Mutations in a minibinder against the PTS system nitrogen regulatory IIA protein

The site on the PTS system nitrogen regulatory IIA protein from Planctomycetota poses a mixed chemical problem. Nonpolar side chains lie beside exposed loop backbone and positively charged residues, so a binder must cover greasy surface without stranding polar groups. The binder here is a helical protein of 66 residues. All structures and binding effects described are computed predictions, and none is a measurement.

Target sequence: MKLTELVTRESVVEDIQSTDKKGALREVAEALRAARKPTAFKAADVLEALLKREKMGTTGMGGGVALPHAKVEGLSGLYGAFGRSKAGVEYGAVDGERVHVMFMILSPPSEANAHLAALKRLSAGIRLPNMLKFLRAAKGAKEIWDLLREMDETVGA

Starting binder sequence: SQEQKARNAKIFEKLAKKLRYYASLPDTEKNRAIIQELFKKMAKVAKGDRELINALVVYFVEENAQ

The predicted pose of the binder on its target:
Amino acid sequence: MKLTELVTRESVVEDIQSTDKKGALREVAEALRAARKPTAFKAADVLEALLKREKMGTTGMGGGVALPHAKVEGLSGLYGAFGRSKAGVEYGAVDGERVHVMFMILSPPSEANAHLAALKRLSAGIRLPNMLKFLRAAKGAKEIWDLLREMDETVGA
Amino acid sequence: SQEQKARNAKIFEKLAKKLRYYASLPDTEKNRAIIQELFKKMAKVAKGDRELINALVVYFVEENAQ
Repeated sequence: MKLTELVTRESVVEDIQSTDKKGALREVAEALRAARKPTAFKAADVLEALLKREKMGTTGMGGGVALPHAKVEGLSGLYGAFGRSKAGVEYGAVDGERVHVMFMILSPPSEANAHLAALKRLSAGIRLPNMLKFLRAAKGAKEIWDLLREMDETVGA
Repeated sequence: SQEQKARNAKIFEKLAKKLRYYASLPDTEKNRAIIQELFKKMAKVAKGDRELINALVVYFVEENAQ
């Protein structure tokens, strides 16, 4: 599954305003929901699932990146959102550094293989030379989106 | 230095072996805490080393995909 099928232009948050973990997750979850039909899930339910998952171990992987994810009942497929924070989020990442780039993934519990495949594709994309630097320095949502397309074209090749 | 890079790679691999072991155990609060501590140590050892950071990303994604 391509990153640009998982994340839509409408689910890109170009600058997360909150500097705490819960606030940042709320902002990106609200953007994710707003980019989808409202009858599938509520942003508050998504936030609750994400925070419950975070208690099992931080999804802040280090290097300024977090991969928040949760399994949510009733979803018809995988939904994604992207968030960038210029100031950085106090996320509790494994390296103790602030998080500036956040890829959020929601999946139905029955889609464990697709969930793993999406995370592996994200991993390959964020390991591209300078990709995280470009995402952090992006001037707006359009440039972020163009970078996500570039990730798909490069990883998919 | 090259000697320090080699030492860090050995330390990282030792930590990664422990990570794989605890990842194979039942998903308990105790085992999750140990896994999280291992990730913190691996991140510290990998700092400034692109190859080790890339390896850390792979381990992190595979463990957190559950």

Binder helix 2 initially lies along target M56, G57, T58, V94 and D95. Helix 3 reaches target R53, H69, the T59–M61 loop and the stretch from L116 to P129. Each candidate is made from and compared with the reference, the best design so far, which at first is the starting binder. All mutations are in the binder.

Introducing K40L+A43D+R50K+Q66R sharply decreases predicted affinity. In the reference, binder K40 touches target V94, A43 touches V94 and D95, R50 meets P129, and Q66 grazes K71. The candidate has no reliable bound arrangement. An aspartate beside target D95 could be repelled, but its effect cannot be separated from the other mutations.

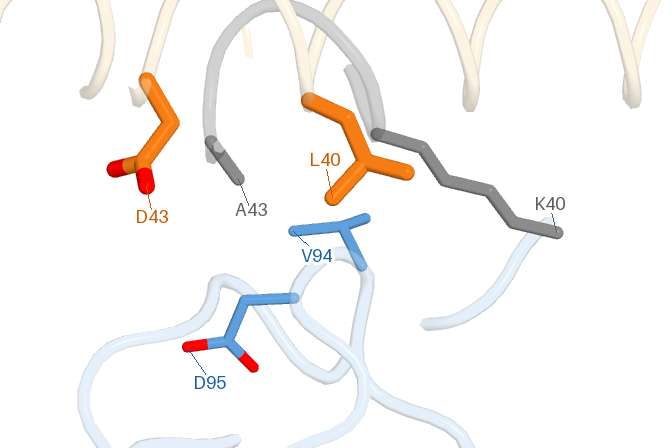
Binder A43D and K40L near target V94 and D95, with old side chains in gray, new ones in orange and target residues in blue. Each close-up shows one of several predicted models, with close polar atoms joined by dashes; a bond that most other predictions lack is treated as absent in the text.

Following V57P, the complex shows impaired binding in the model. Binder V57 sits in helix 3 against target M61, S123, I126 and R127, and the proline variant cannot be placed with confidence. Proline lacks a backbone amide hydrogen, so it probably distorts the helix at a central contact.

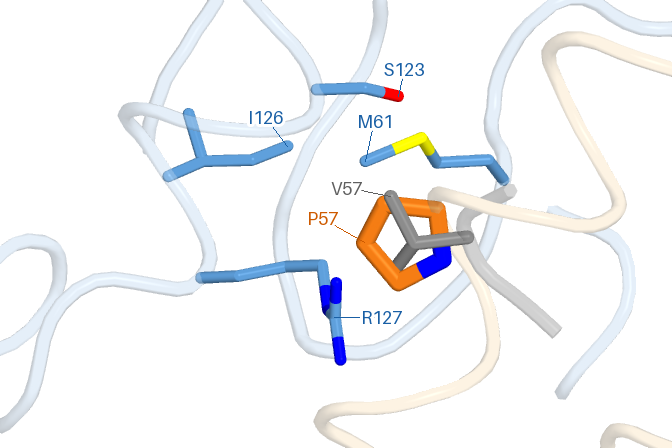
Binder V57P with target M61, S123, I126 and R127.

For N54R, predicted binding is lower. Binder N54, on helix 3, rests against target R127. The new arginine brings a positive charge close to that same residue, and binder V57 loses contact with target S123. Charge repulsion is a plausible contributor, as is the longer side chain.

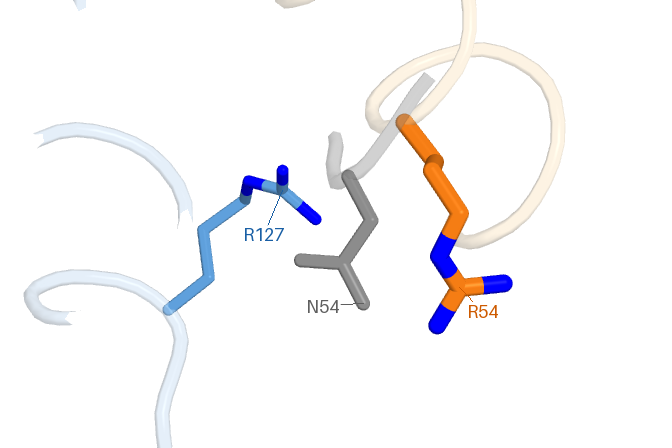
Binder N54R beside target R127.

As a result of N54Y, predicted affinity decreases steeply. No dependable pose remains to show what replaces the asparagine's contact with target R127. Tyrosine is uncharged, so repulsion cannot explain both results at this position, and limited room for a large side chain is the simpler inference.

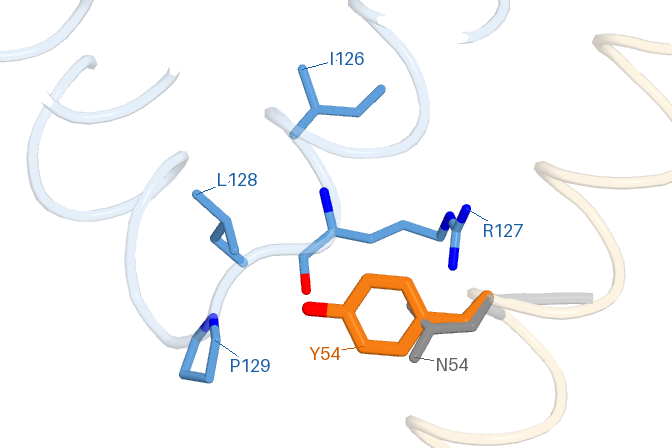
Binder N54Y, laid onto the earlier design's pose, with target I126, R127, L128 and P129.

Introducing R32E+N54Q+V57L+E62D lowers computed affinity. The mutations alter binder contacts from R32 to target M56, from N54 to R127, and from V57 to the patch around I126, while binder E62 has no stable partner. The candidate's placement is uncertain, and no single mutation can be blamed.

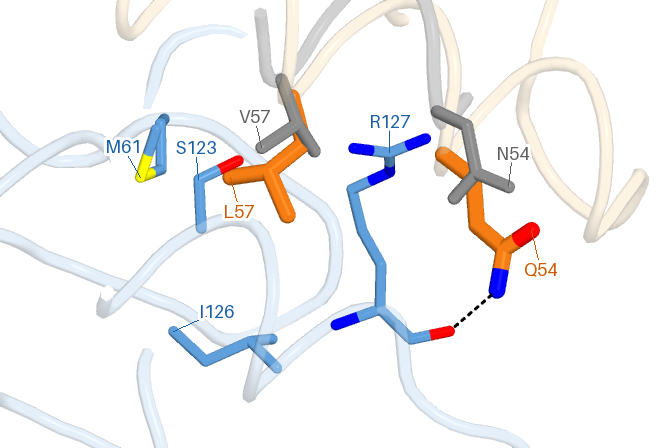
Binder V57L and N54Q with target M61, S123, I126 and R127.

Following A43V, modelled binding is impaired. Binder A43, on helix 2, fits against target V94 and D95, whereas the valine variant settles into no clear pose. The branched side chain may be hard to accommodate in this particular background. The starting binder remains the reference.

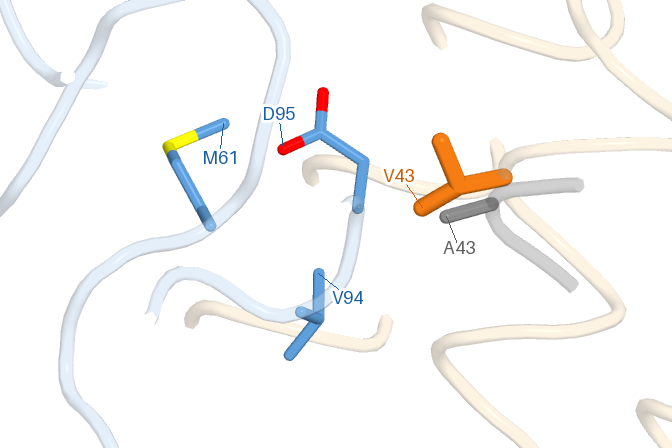
Binder A43V with target M61, V94 and D95.

For L56Y, predicted binding is higher. Binder L56, on helix 3, only brushes target M61. Tyrosine lies against that methionine and forms a hydrogen bond to its backbone, a pairing that appears well suited to a loop offering both nonpolar surface and polar main-chain groups. Elsewhere, binder N54 gains a hydrogen bond to target R127, and binder E62 a salt bridge to target K120. Binder Q36 loses its hydrogen bond to the target T58 backbone, and binder A43 draws away from V94 and D95. The candidate becomes the reference.

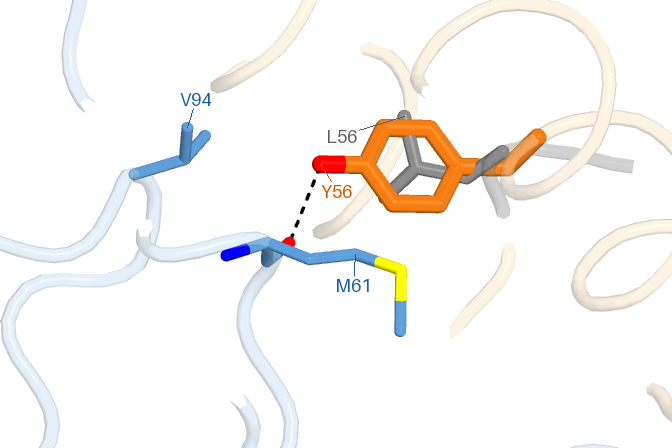
Binder L56Y with target M61 and V94.

As a result of I53F, computed affinity increases. Binder I53, one helical turn from Y56, makes only glancing contact with target R127. Phenylalanine reaches target L132, probably burying more nonpolar surface. Binder V58 and Q66 gain contact with target R127 and R53, respectively, while the N54 hydrogen bond and the contact between binder V61 and target K120 disappear. I53F joins L56Y in the reference.

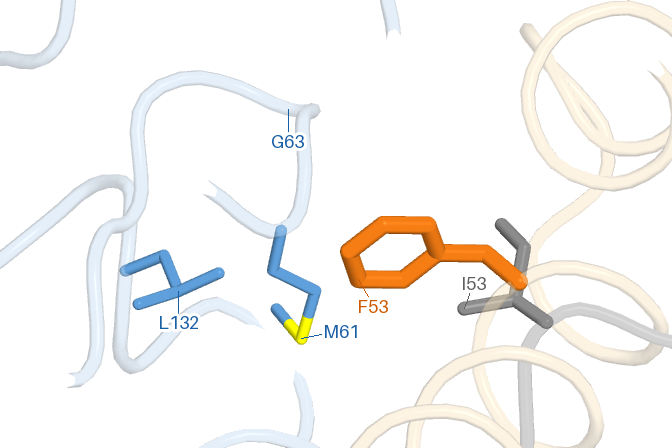
Binder I53F with target M61, G63 and L132.

Introducing K47Y+F53N+V61N+Q66E greatly decreases predicted affinity and leaves the binding mode unresolved. In the reference, binder F53 meets target L132 and V61 meets L119 and S123, while the binder loop residues K47 and Q66 lie by target E97 and R53. Placing polar asparagines opposite the leucines is a likely cost, although neither is tested alone.

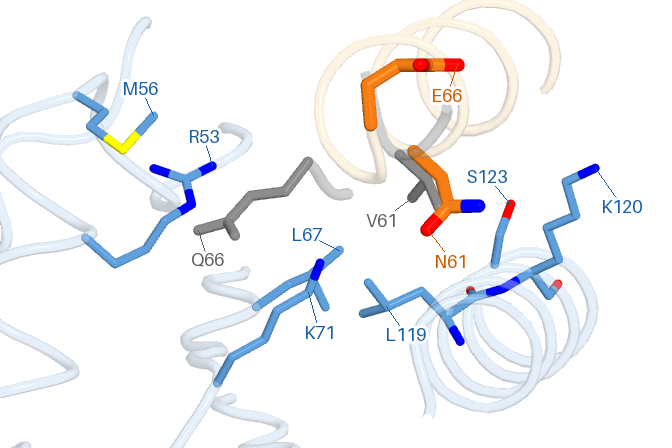
Binder V61N and Q66E, laid onto the earlier design's pose, with target residues including R53, K71, L119 and S123.

Following N64Q, modelled binding is essentially unchanged. Binder N64, late in helix 3, hydrogen-bonds to target R53 and makes backbone hydrogen bonds with R53 and H69. Glutamine keeps a hydrogen bond to R53 and leans against H69, but the backbone bonds are lost. Binder A65 gains contact with target L116, while binder E62 and Q66 release target K120 and R53. These exchanges seem to balance, and the reference stands.

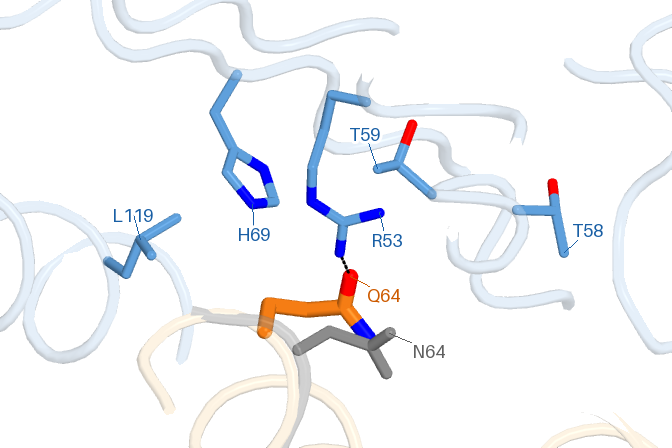
Binder N64Q with target R53, T58, T59, H69 and L119.

For E62K, predicted binding is about steady. Binder E62, on helix 3, touches target K120, whereas the lysine finds no lasting partner. Binder Q66 also leaves target R53. Tolerance of a charge reversal suggests that the K120 contact contributes little, and the mutation is not kept.

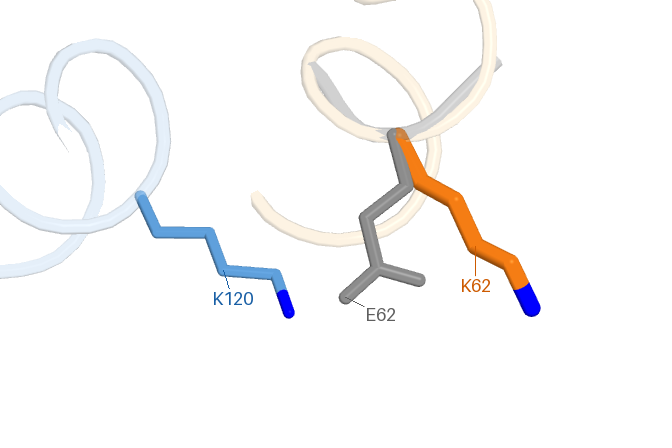
Binder E62K near target K120.

As a result of S1G+A43V+E63Y+N64Q, predicted affinity increases. Binder A43 only skims target V94 in the reference, and the valine now contacts D95. Binder Q64 again hydrogen-bonds to target R53 and rests on H69, and the E62 and Q66 contacts again lapse. Binder positions 1 and 63 have no persistent target contact before or after.

The contacts do not identify the source of this gain. On their own, in earlier backgrounds, A43V is predicted to be unfavorable and N64Q neutral. The loosening at position 43 that accompanies L56Y may have made room for valine, but this is untested. All four mutations enter the reference.

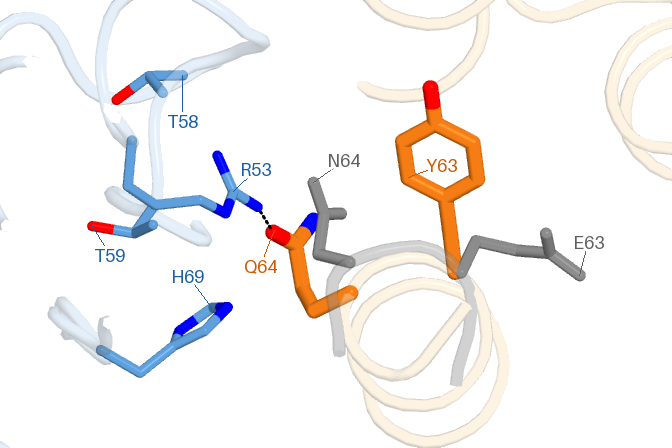
Binder N64Q and E63Y with target R53, T58, T59 and H69.

Introducing Y56Q+V57L+V58A+A65V markedly decreases computed affinity. Binder Q56 keeps the hydrogen bond to the target M61 backbone but loses the ring's nonpolar contact. Binder L57 retains the valine's partners, A58 largely withdraws from target R127, and V65 extends beyond target L116 to H69 and L119. Despite some gains elsewhere, binder Q64 loses its side-chain hold on target R53 and H69, and binder F39 leaves target V94. The hydrogen bond at position 56 is apparently not enough to offset the combined changes.

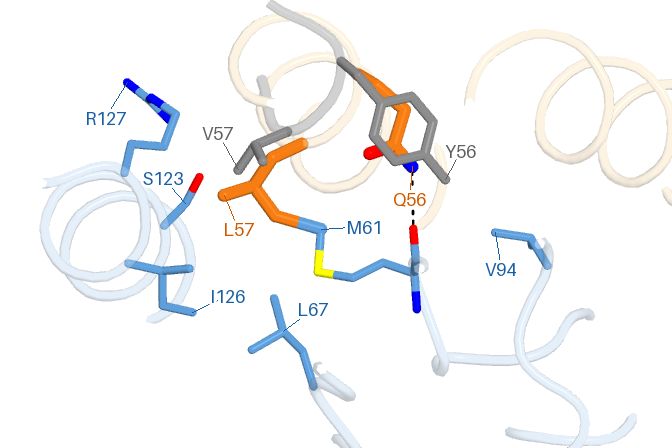
Binder V57L and Y56Q with target residues including M61, S123, I126 and R127.

Following the reversion Y56L, predicted binding is impaired. Leucine again scarcely reaches target M61, so both the close contact and the backbone hydrogen bond vanish. New contacts from binder V43, F53 and Q64 to target G62, M61 and T58, respectively, do not compensate. This isolated mutation supports a preference for tyrosine in a second background.

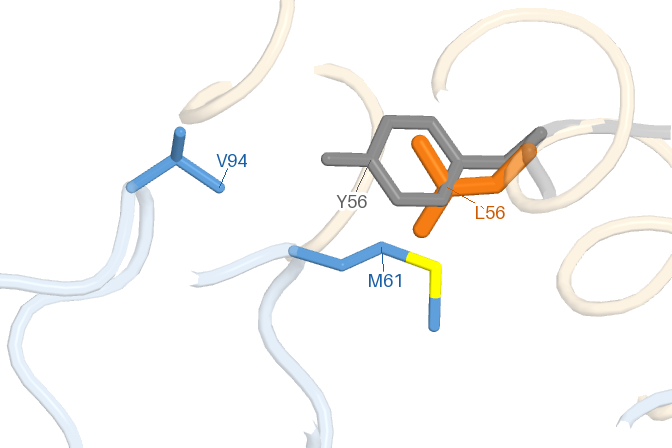
Binder Y56L with target M61 and V94.

For Q36T+F53Q+N54H+F60Y, modelled binding is much lower. Binder T36 gives up the glutamine's faint contacts, and Q53 loses those of phenylalanine with target G63 and L132. Binder H54 still touches target R127. Binder Y60 keeps target M61 and trades contact with T59 for a hydrogen bond to the T58 backbone. Binder F39, V57 and V58 also lose target V94, I126 and R127, respectively. Lost nonpolar contact plausibly outweighs the added hydrogen bonding, though individual effects are unresolved.

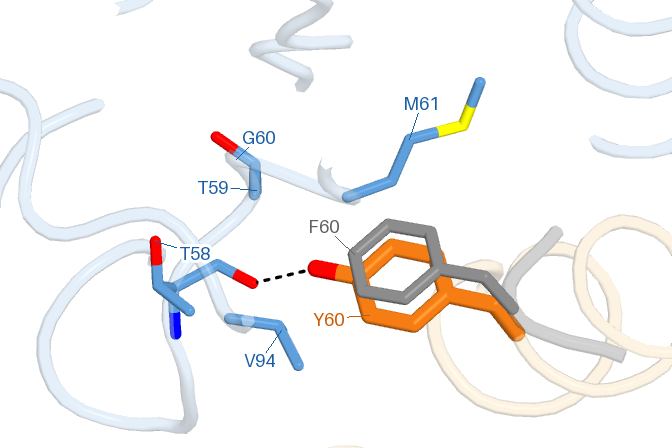
Binder F60Y with target T58, T59, G60, M61 and V94.

As a result of G1S+K41L+A55L+Y59E, predicted affinity roughly holds. None of these binder positions, at the N terminus and on helices 2 and 3, engages the target consistently with either side chain, which fits the neutral outcome. The reference is retained.

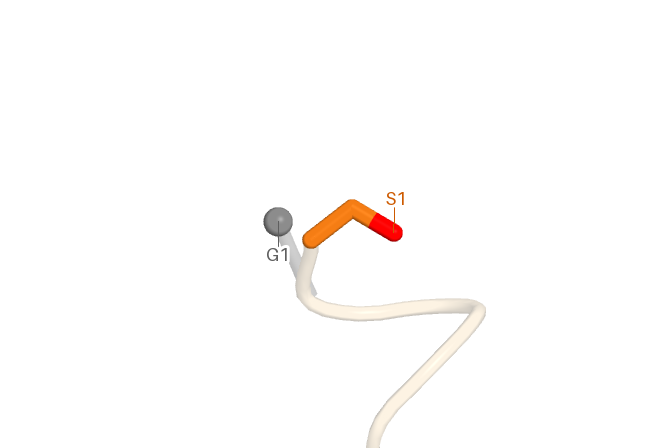
Binder G1S, with no target residue close enough to be drawn.

Introducing R32I+R50L+F53L+N54T strongly decreases expected affinity. In the reference, these binder positions contact target M56, P129, the G63 and L132 pair, and R127, respectively. The candidate yields no trustworthy complex. Shorter side chains may fail to reach these partners, but the cause cannot be assigned, and the mutations are discarded.

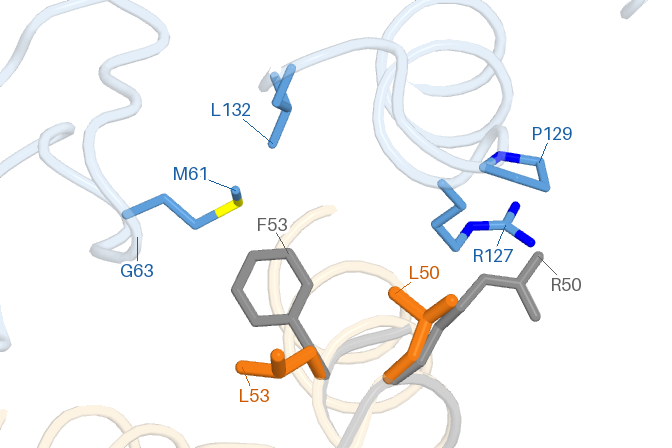
Binder F53L and R50L, laid onto the earlier design's pose, with target M61, G63, R127, P129 and L132.

The best design overall carries S1G+A43V+I53F+L56Y+E63Y+N64Q. Its predicted binding is far better than that of the starting binder, and its interface is modelled with confidence.

Final binder sequence: GQEQKARNAKIFEKLAKKLRYYASLPDTEKNRAIIQELFKKMVKVAKGDRELFNAYVVYFVEYQAQ

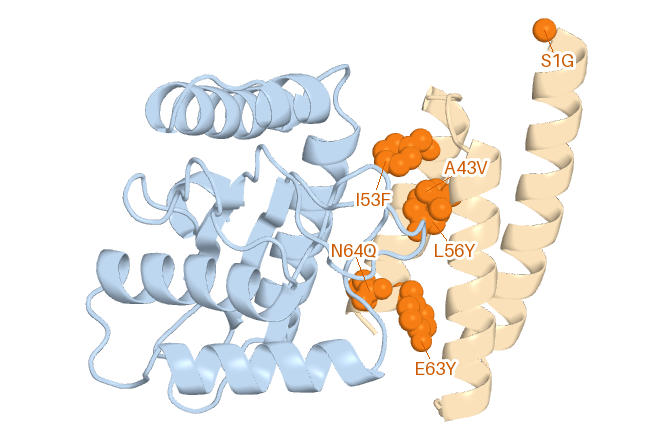
The whole final complex, with the target in pale blue, the binder in pale orange and side chains that differ from the start as orange spheres.

The predictions favor an interface carried by binder helix 3. The clearest preferences, each supported by a single mutation, are for phenylalanine at 53, whose ring reaches target L132, and tyrosine at 56, which both covers target M61 and hydrogen-bonds to its backbone. Around them, the best design keeps nonpolar V57, V58, F60, V61 and A65 against target M61 and the surface from L116 to R127. Position 54 favors a compact residue such as asparagine beside target R127, and position 64 accepts either asparagine or glutamine as a hydrogen-bond partner for target R53. Binder R32, F39, K40 and R50 supply flanking contacts with target M56, V94 and P129. Valine at 43 depends on context, while positions 1, 41, 55, 59 and 62 appear tolerant of the changes tried.

The predictions disfavor proline at 57, arginine or tyrosine at 54, and a return to leucine at 56. Polar replacements at 53 and 61 and an aspartate facing target D95 also warrant caution, although that evidence comes only from combined mutations.